Interviewer: How does a nanobody grip a helical surface where small greasy patches lie among long, charged side chains? That is the problem at this site on a DUF3291 domain-containing protein.

The target sequence is: MHLAEFNFGTLKHPFDDPRIADFQNNIDRVNAVAERSLGFVWRLSDEDMESVQEDQEGPLALRPNTASTLSVWTDAQSLFHFVEKTLHAQFMRRAHEWFVPDDRGHLVMWWIEEGHKPTVADALQRWTLLQSQGPGEHGFGAAELATLINGSSARVS

The starting nanobody is: QVQLVETGGGSVQAGDSLTLSCAASERIPNLLELGWYRQVPGKEREPVAALHIEGDSTNYADSVEGRFTISRDNAKNTMYLRMSSLKPEDTAVYYCAALYENPGGKPKDYWGQGTQVTVSS

In silico complex, binder last:
């Protein structure tokens, strides 16, 4: 099993606005580090994610101006290290500069079979279930990830 | 363009220590990450150790955790991999890599030519 991760938020300004130009530079750096990280498997390309965002009949049609990332990792420890121990953490501390306060930091993770690629549509359904029903096999959040990292008897093998 | 040169490889016995060096030809602009990778013939290159500049943190493959240490000396534009308790399974060509960006450009990986490490039982 691999670990899928989807995060998203609404930008304060349109993608081409100078007031969020620094966001674009920083996300390019974060994505480059992710792709070189131990345990990185895959992420949805910038081109494919843009197509999903622009699809007026797609999963993000009612969420204009959304910035999102969809990725797959070999294990929870690898994802945790990337999120907490690299420049990703510095990027997240600056999120208030770019994202709407009430609509940011949305996150869902779930286990996926090796070789499978998740979709944004499935990720959003899992996030919705996480919000309405709490953690489960459908998806979990940052608190559950932290528990997996600290647990010595986790069922990871 | 920055060039990376690995040195310090060689043949050693199991249990020995060896330190690899990776010298950059000049100061690396907007450096994001330094890393060591290794490749056994017929297999894909695999990550061994990473040093994240912004996070000031290190990460290691499970097979080398506790035995290998990545570090750098900024004054010399040099990165190191200190390898201890070496095993025959550590036999590979070791590559250093830098992830950095030129002003106005996107981040890119740059690789050294590699240095052979051979560990005999």
């Amino acid at each position: 099993m691999h670990l899928a991760e989807f995060n998203f938020g609404t930008l304060k300004h349109p993608f081409d606005d100078p007031r969020i130009a620094d966001f674009q530079n920083n996300i390019d750096r974060v994505n480059a580090v992710a792709e070189r990280s131990l345990g990185f498997v895959w992420r949805l390309s910038d081109e494919d994610m843009e197509s999903v965002q622009e699809d007026q009949e797609g999963p993000l049609a009612l969420r204009p101006n959304t910035a999102s990332t969809l990725s797959v990792w070999t294990d929870a420890q690898s994802l945790f290290h990337f999120v907490e121990k690299t420049l990703h953490a510095q990027f997240m501390r600056r999120a208030h500069e770019w994202f709407v306060p009430d609509d940011r930091g949305h996150l869902v993770m779930w286990w996926i079979e090796e070789g499978h690629k998740p979709t944004v549509a499935d990720a959003l359904q899992r996030w919705t279930l996480l919000q309405s029903q709490g953690p489960g096999e459908h998806g979990f959040g940052a608190a559950e990830l932290a528990t997996l990292i600290n647990g010595s008897s986790a069922r990871v093998s | 363009q920055v060039q990376l040169v690995e040195t310090g490889g060689g043949s050693v016995q199991a249990g020995d220590s060896l330190t690899l060096s990776c010298a950059a030809s000049e100061r690396i602009p907007n450096l994001l990450e330094l890393g060591w990778y290794r490749q056994v013939p017929g297999k894909e290159r695999e990550p061994v150790a990473a040093l994240h500049i912004e996070g000031d943190s290190t990460n290691y493959a499970d097979s080398v955790e506790g035995r290998f240490t990545i570090s750098r000396d900024n004054a010399k534009n040099t990165m190191y991999l200190r390898m201890s308790s070496l095993k025959p399974e550590d036999t590979a060509v070791y590559y250093c890599a830098a992830l950095y960006e030129n002003p106005g450009g996107k981040p890119k990986d740059y690789w050294g030519q590699g240095t052979q490490v051979t560990v005999s039982s």

Numbering runs sequentially along each chain, without an antibody scheme. How do the two meet?

Designer: The structures and outcomes here are a model's predictions, plausible but unverified by experiment. The binder's CDR3 lies across the target's helical D28, R29, A32, V33 and R36, forming salt bridges to both arginines. CDR1 also reaches R29, while CDR2 meets the target's H81, K85, T86, L87 and Q90.

Interviewer: Suppose someone swaps in L99Y+P107Y. Is that an upgrade for binding?

Designer: No, a large predicted downgrade. In the binder's CDR3, L99 rests on the target's A32 and V33, and P107 on D28, R29 and A32. With both tyrosines, the model cannot place the nanobody reliably. Two bulky rings may crowd the helix, though neither can be blamed individually.

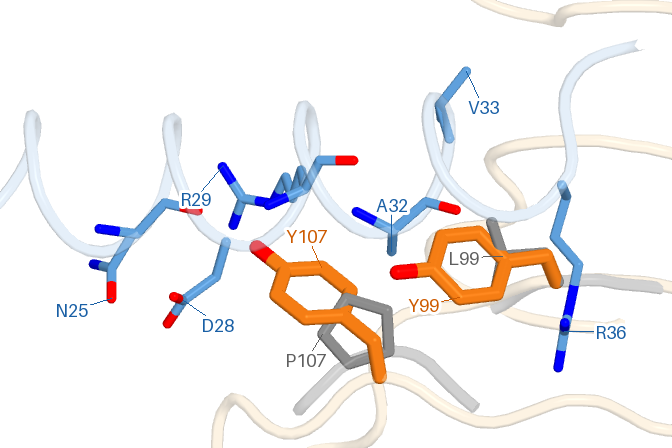
L99Y+P107Y is laid onto the earlier pose near the target's R29, A32 and V33, with old side chains gray, new ones orange and target residues blue. These views use one predicted model apiece and draw its polar contacts as dashes; some don't hold up in repeat predictions, and the text doesn't count them.

Interviewer: Does G55S+L99Q compromise recognition of the target?

Designer: Yes, predicted recognition suffers badly. The binder's G55, in CDR2, has no steady contact to lose, whereas glutamine at 99 brings a polar amide to the target's nonpolar A32 and V33. That is a plausible mismatch, but this candidate has no dependable pose to confirm it.

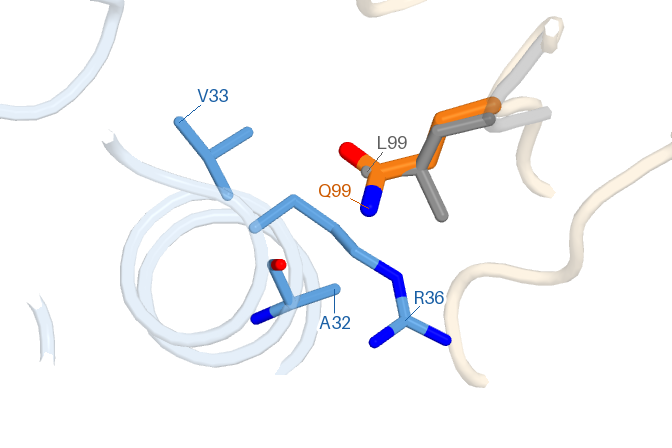
L99Q is overlaid on the earlier pose beside the target's A32, V33 and R36.

Interviewer: Does the E33P candidate show enhanced affinity over the working design?

Designer: No, predicted affinity is greatly diminished. The binder's E33, in CDR1, only grazes the target's V33 and R36, so lost contacts hardly explain why no clear pose emerges. Proline restricts the backbone and removes its amide hydrogen, which may distort this part of the nanobody.

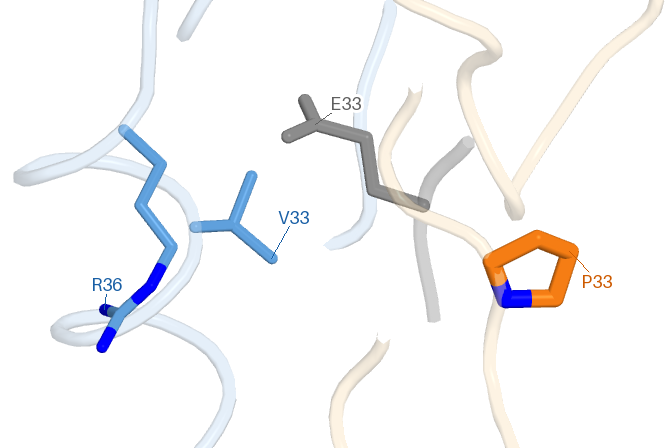
E33P is shown with the target's V33 and R36.

Interviewer: Does H52D+K106N hold on to the target more tightly?

Designer: Seemingly not; its modelled grip loosens drastically. The binder's H52, in CDR2, leans on the target's T86, and K106, in CDR3, brushes D28. The candidate's placement is uncertain. Trading a ring for a short, charged carboxylate may be costly, but the lysine is removed at the same time.

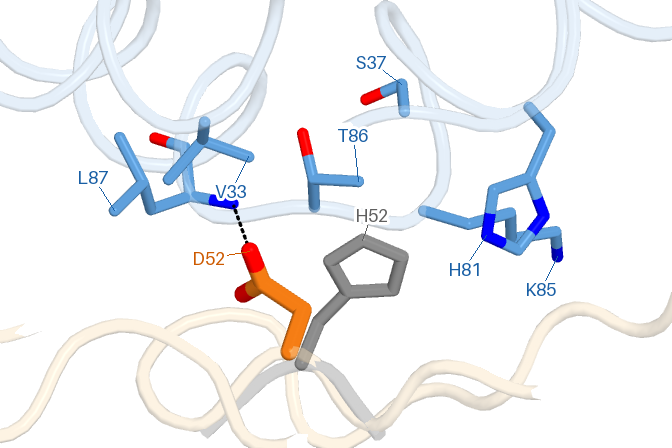
H52D is shown among the target's V33, H81, T86 and L87.

Interviewer: In what direction, if any, does G55K+D109V move binding?

Designer: Steeply downward, in the prediction. The binder's new K55 reaches the target's K85 and T86 but brings its positive charge close to R93. In CDR3, valine at 109 still touches the target's R36 but cannot keep aspartate's salt bridge. Either electrostatic penalty could outweigh a new salt bridge from the binder's K106 to the target's D46.

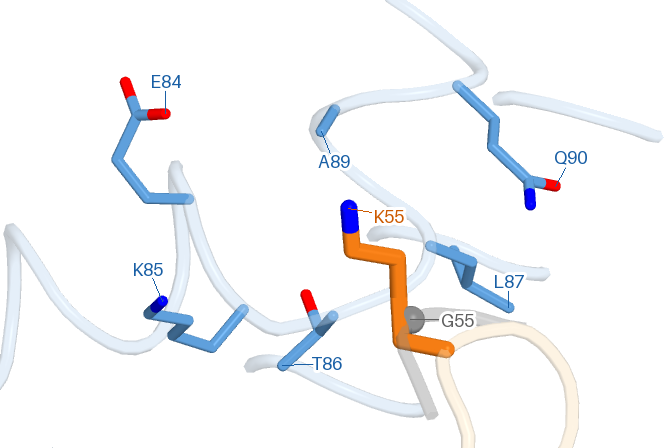
G55K is shown near the target's K85, T86 and Q90.

Interviewer: How does G55S alone compare with the working design in affinity?

Designer: It is predicted to outperform it. Where glycine offers no steady contact, the binder's S55 hydrogen-bonds to the backbone of the target's K85, adding a polar link without adding charge. The binder's H52 also gains contact with the target's V33 and L87, including a hydrogen bond to the L87 backbone, while the binder's E54 lets go of L87. G55S enters the working design, and its success points to L99Q as the likely trouble in the earlier pair.

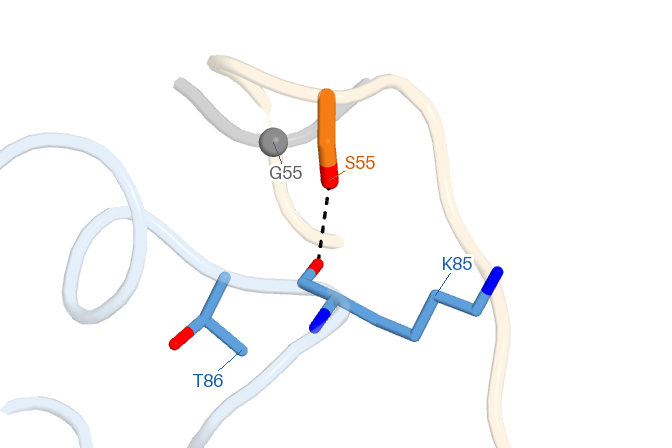
G55S is shown beside the target's K85 and T86.

Interviewer: Suppose H52Y+P107L goes in next. Is that an upgrade?

Designer: No, a severe downgrade in the model. The binder's H52 now touches the target's V33, T86 and L87, with that backbone hydrogen bond, while P107 covers D28, R29 and A32. Enlarging both leaves no trustworthy pose, so the contacts cannot say whether one mutation or the combination is responsible.

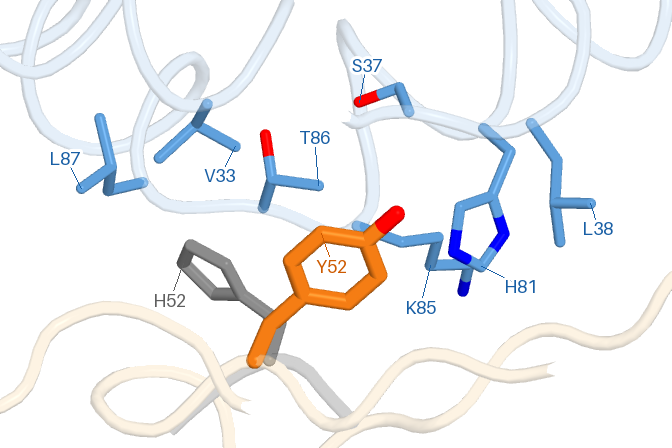
H52Y is shown with the target's V33, S37, H81, T86 and L87.

Interviewer: Does L32Q+E101K compromise recognition?

Designer: Yes, heavily, according to the prediction. The binder's L32 in CDR1 and E101 in CDR3 both lie against the target's R29, and E101 forms a salt bridge with it. This pair makes the leucine polar and reverses the glutamate's charge. Repulsion from the arginine is a reasonable suspicion, though the candidate never settles into a credible pose.

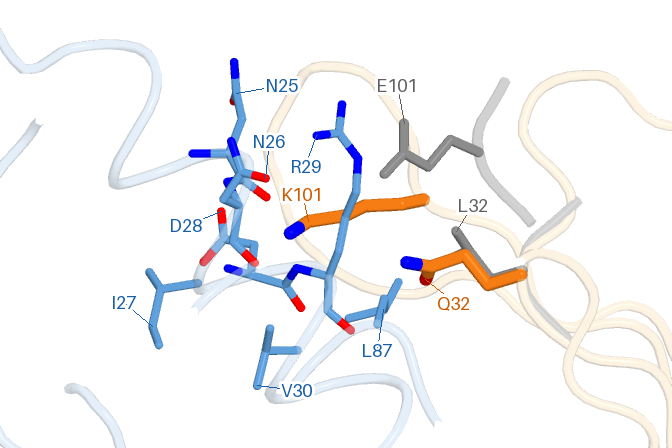
L32Q+E101K is superimposed on the earlier pose near the target's N25, D28 and R29.

Interviewer: Does E33W+P107L show enhanced affinity?

Designer: Yes, predicted affinity is enhanced. The binder's E33 only skims the target's V33 and T86, but tryptophan lies against R36 and hydrogen-bonds to its backbone. A broad indole ring suits arginine's long side chain. The binder's L107 keeps proline's contacts with the target's D28, R29 and A32.

Elsewhere, the binder's E54 and S57 pick up contact with the target's L87 and K85, respectively. Its Y37 loses a hydrogen bond to the target's R36 backbone, and its H52 loses the V33 contact and the L87 hydrogen bond. Tryptophan makes the more visible change, but the credit belongs to the pair, and both are kept.

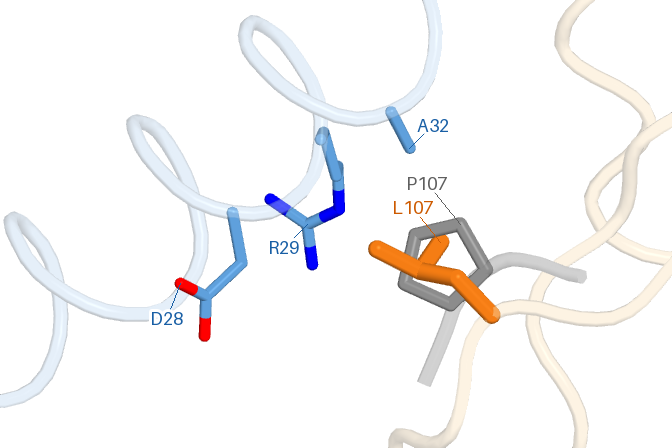
P107L is shown against the target's D28, R29 and A32.

Interviewer: Does H52Y+E101Q hold on more tightly?

Designer: Seemingly yes; the modelled grip tightens. The binder's H52 by now touches only the target's T86, whereas tyrosine spans V33, H81 and T86 and hydrogen-bonds to S37. The binder's Q101 gives up the salt bridge but lies along the target's R29 and hydrogen-bonds to N25. The binder's S55 also gains contact with T86.

Both mutations are carried forward. Y52 and L107 now coexist despite faring badly earlier, which suggests that their value depends on the accompanying residues, perhaps W33 or Q101.

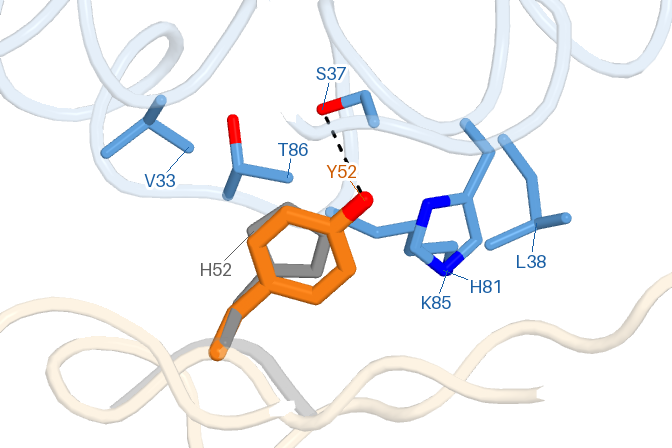
H52Y is shown amid the target's V33, S37, H81 and T86.

Interviewer: Which way, if any, does Y52S+T58V move binding?

Designer: Downward, as modelled. Serine at the binder's position 52 retains only the target's T86, apparently too short to reach V33, H81 or S37. Also in CDR2, T58 makes a backbone hydrogen bond to the target's H81, while valine only just reaches that residue. The binder's S55 loses T86 too. Both mutations thin the interface, so either could contribute.

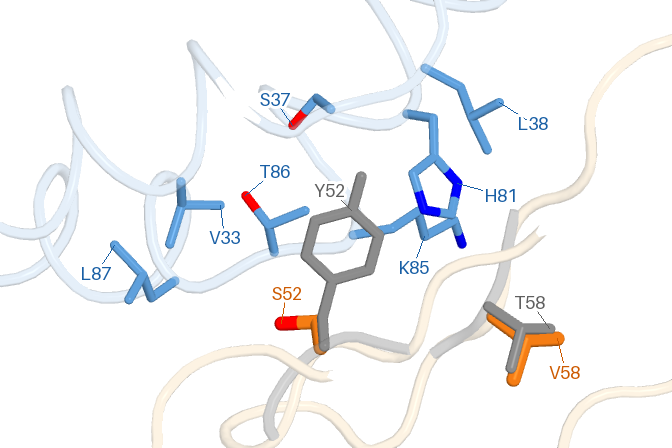
Y52S+T58V is shown near the target's V33, S37, H81 and T86.

Interviewer: How does Y52W compare with the working design in affinity?

Designer: It is predicted to fall far short. Tryptophan still touches the target's V33, H81 and T86, and meets S37, but without tyrosine's hydrogen bond. The binder's S55 loses the target's T86, and its L99 loses V33. I infer that the larger ring unsettles its neighbors, and that tyrosine's fit and hydroxyl matter more than aromatic bulk.

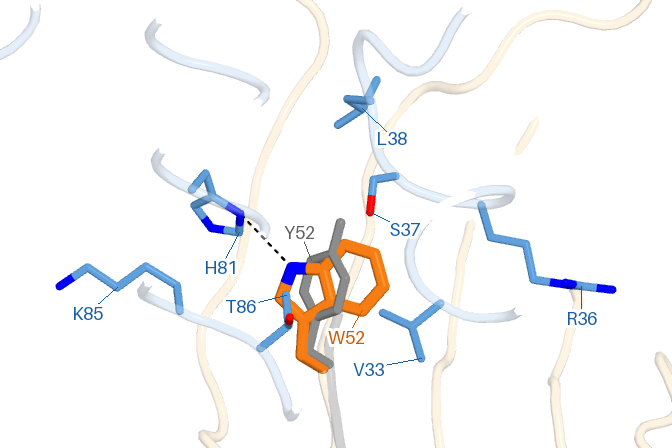
Y52W is shown with the target's V33, S37, H81 and T86.

Interviewer: Suppose we consider W33D+S57A. Is that an upgrade?

Designer: No, a predicted downgrade. The binder's D33 forms a salt bridge with the target's R36 but surrenders tryptophan's packing and backbone hydrogen bond. In CDR2, alanine at 57 still touches the target's K85 but lacks the hydroxyl that bonds to its backbone. The binder's S55 also loses T86. New links from the binder's L32 to the target's V33, and from its Y37 to R36, evidently do not compensate.

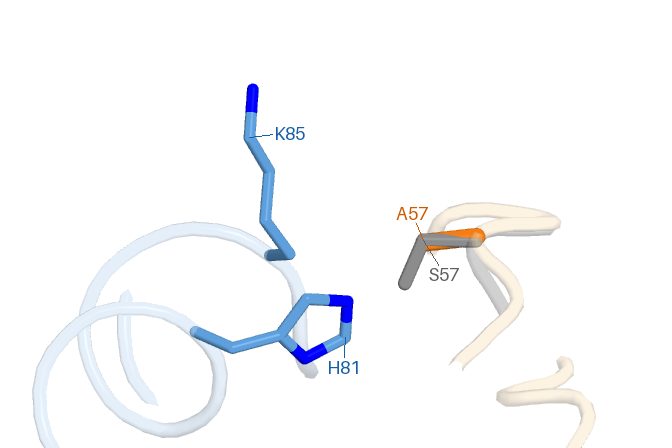
S57A is shown beside the target's H81 and K85.

Interviewer: Does L99I compromise recognition?

Designer: Yes, recognition is computed to weaken. The binder's L99 now covers the target's A32, V33 and R36. Isoleucine misses V33, and the binder's L107 slips off A32. The binder's L32 and W33 gain contact with the target's V33, and its W111 with R36, yet the candidate still trails. Isoleucine is just as greasy but branches nearer the backbone, so shape probably matters here.

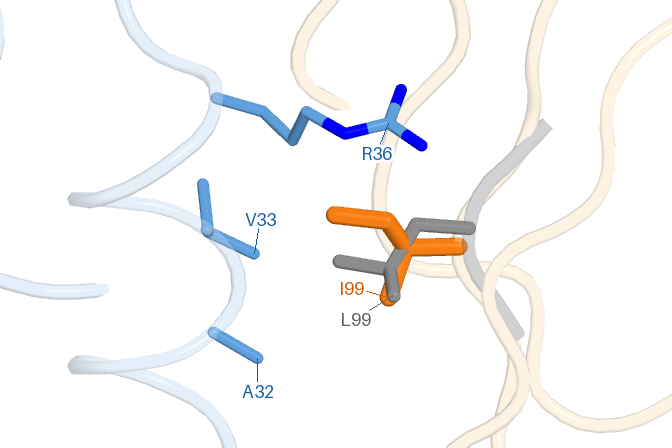
L99I is shown against the target's A32, V33 and R36.

Interviewer: Does L32G+S57L show enhanced affinity?

Designer: No, predicted affinity is sharply diminished. Glycine removes the binder side chain that rests on the target's R29, and leucine replaces the serine bonded to the target's K85 backbone with something larger and nonpolar. No convincing pose results, and the two effects cannot be separated.

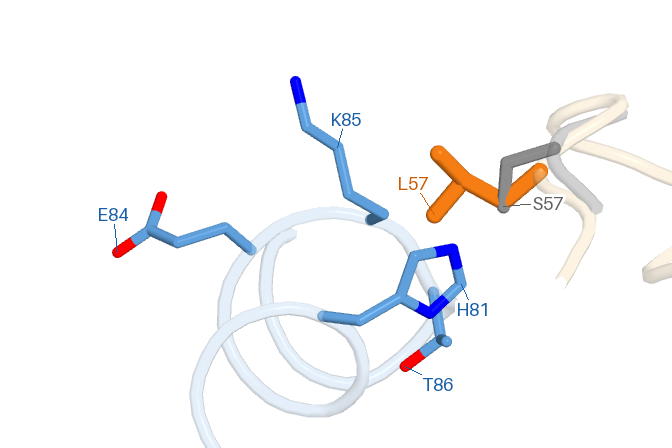
S57L is overlaid on the earlier pose near the target's H81, K85 and T86.

Interviewer: Which design comes out best overall?

Designer: The one carrying E33W+H52Y+G55S+E101Q+P107L. It is predicted to bind far better than the start, with a confidently modelled interface.

Its sequence is: QVQLVETGGGSVQAGDSLTLSCAASERIPNLLWLGWYRQVPGKEREPVAALYIESDSTNYADSVEGRFTISRDNAKNTMYLRMSSLKPEDTAVYYCAALYQNPGGKLKDYWGQGTQVTVSS

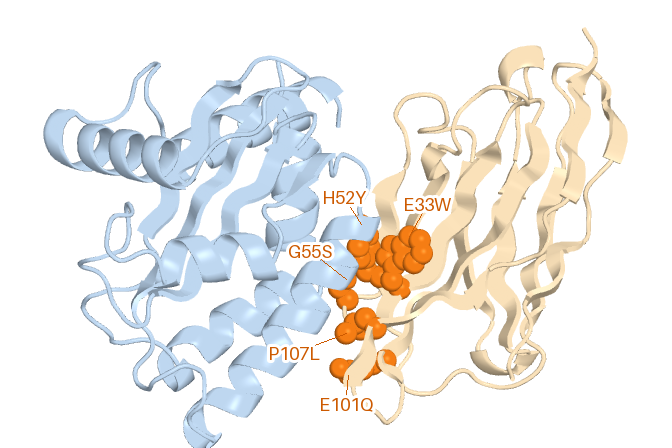
The final complex shows the target in pale blue and the binder in pale orange, with side chains that differ from the start as orange spheres.

Interviewer: What does this target want from a binder?

Designer: Along the target's helix from D28 to R36, the predictions favor well-fitted nonpolar side chains: leucine at binder positions 32, 99 and 107, and tryptophan at 33. They favor keeping the binder's D109 paired with the target's R36, while neutral Q101 can serve both R29 and N25. In CDR2, they favor tyrosine at 52, reaching the target's S37, and small serines at 55 and 57, bonded to the K85 backbone. The binder's T58 and E54 add hydrogen bonds to the target's H81 and Q90.

They disfavor proline at binder position 33, tryptophan at 52 and even isoleucine at 99. Lysine near the target's arginines, small residues at 52 and loss of the hydroxyl at 57 also look risky, though those changes appear only in pairs. Above all, they favor judging each side chain alongside its neighbors, since the same mutation can belong to a poor candidate in one setting and a better one in another.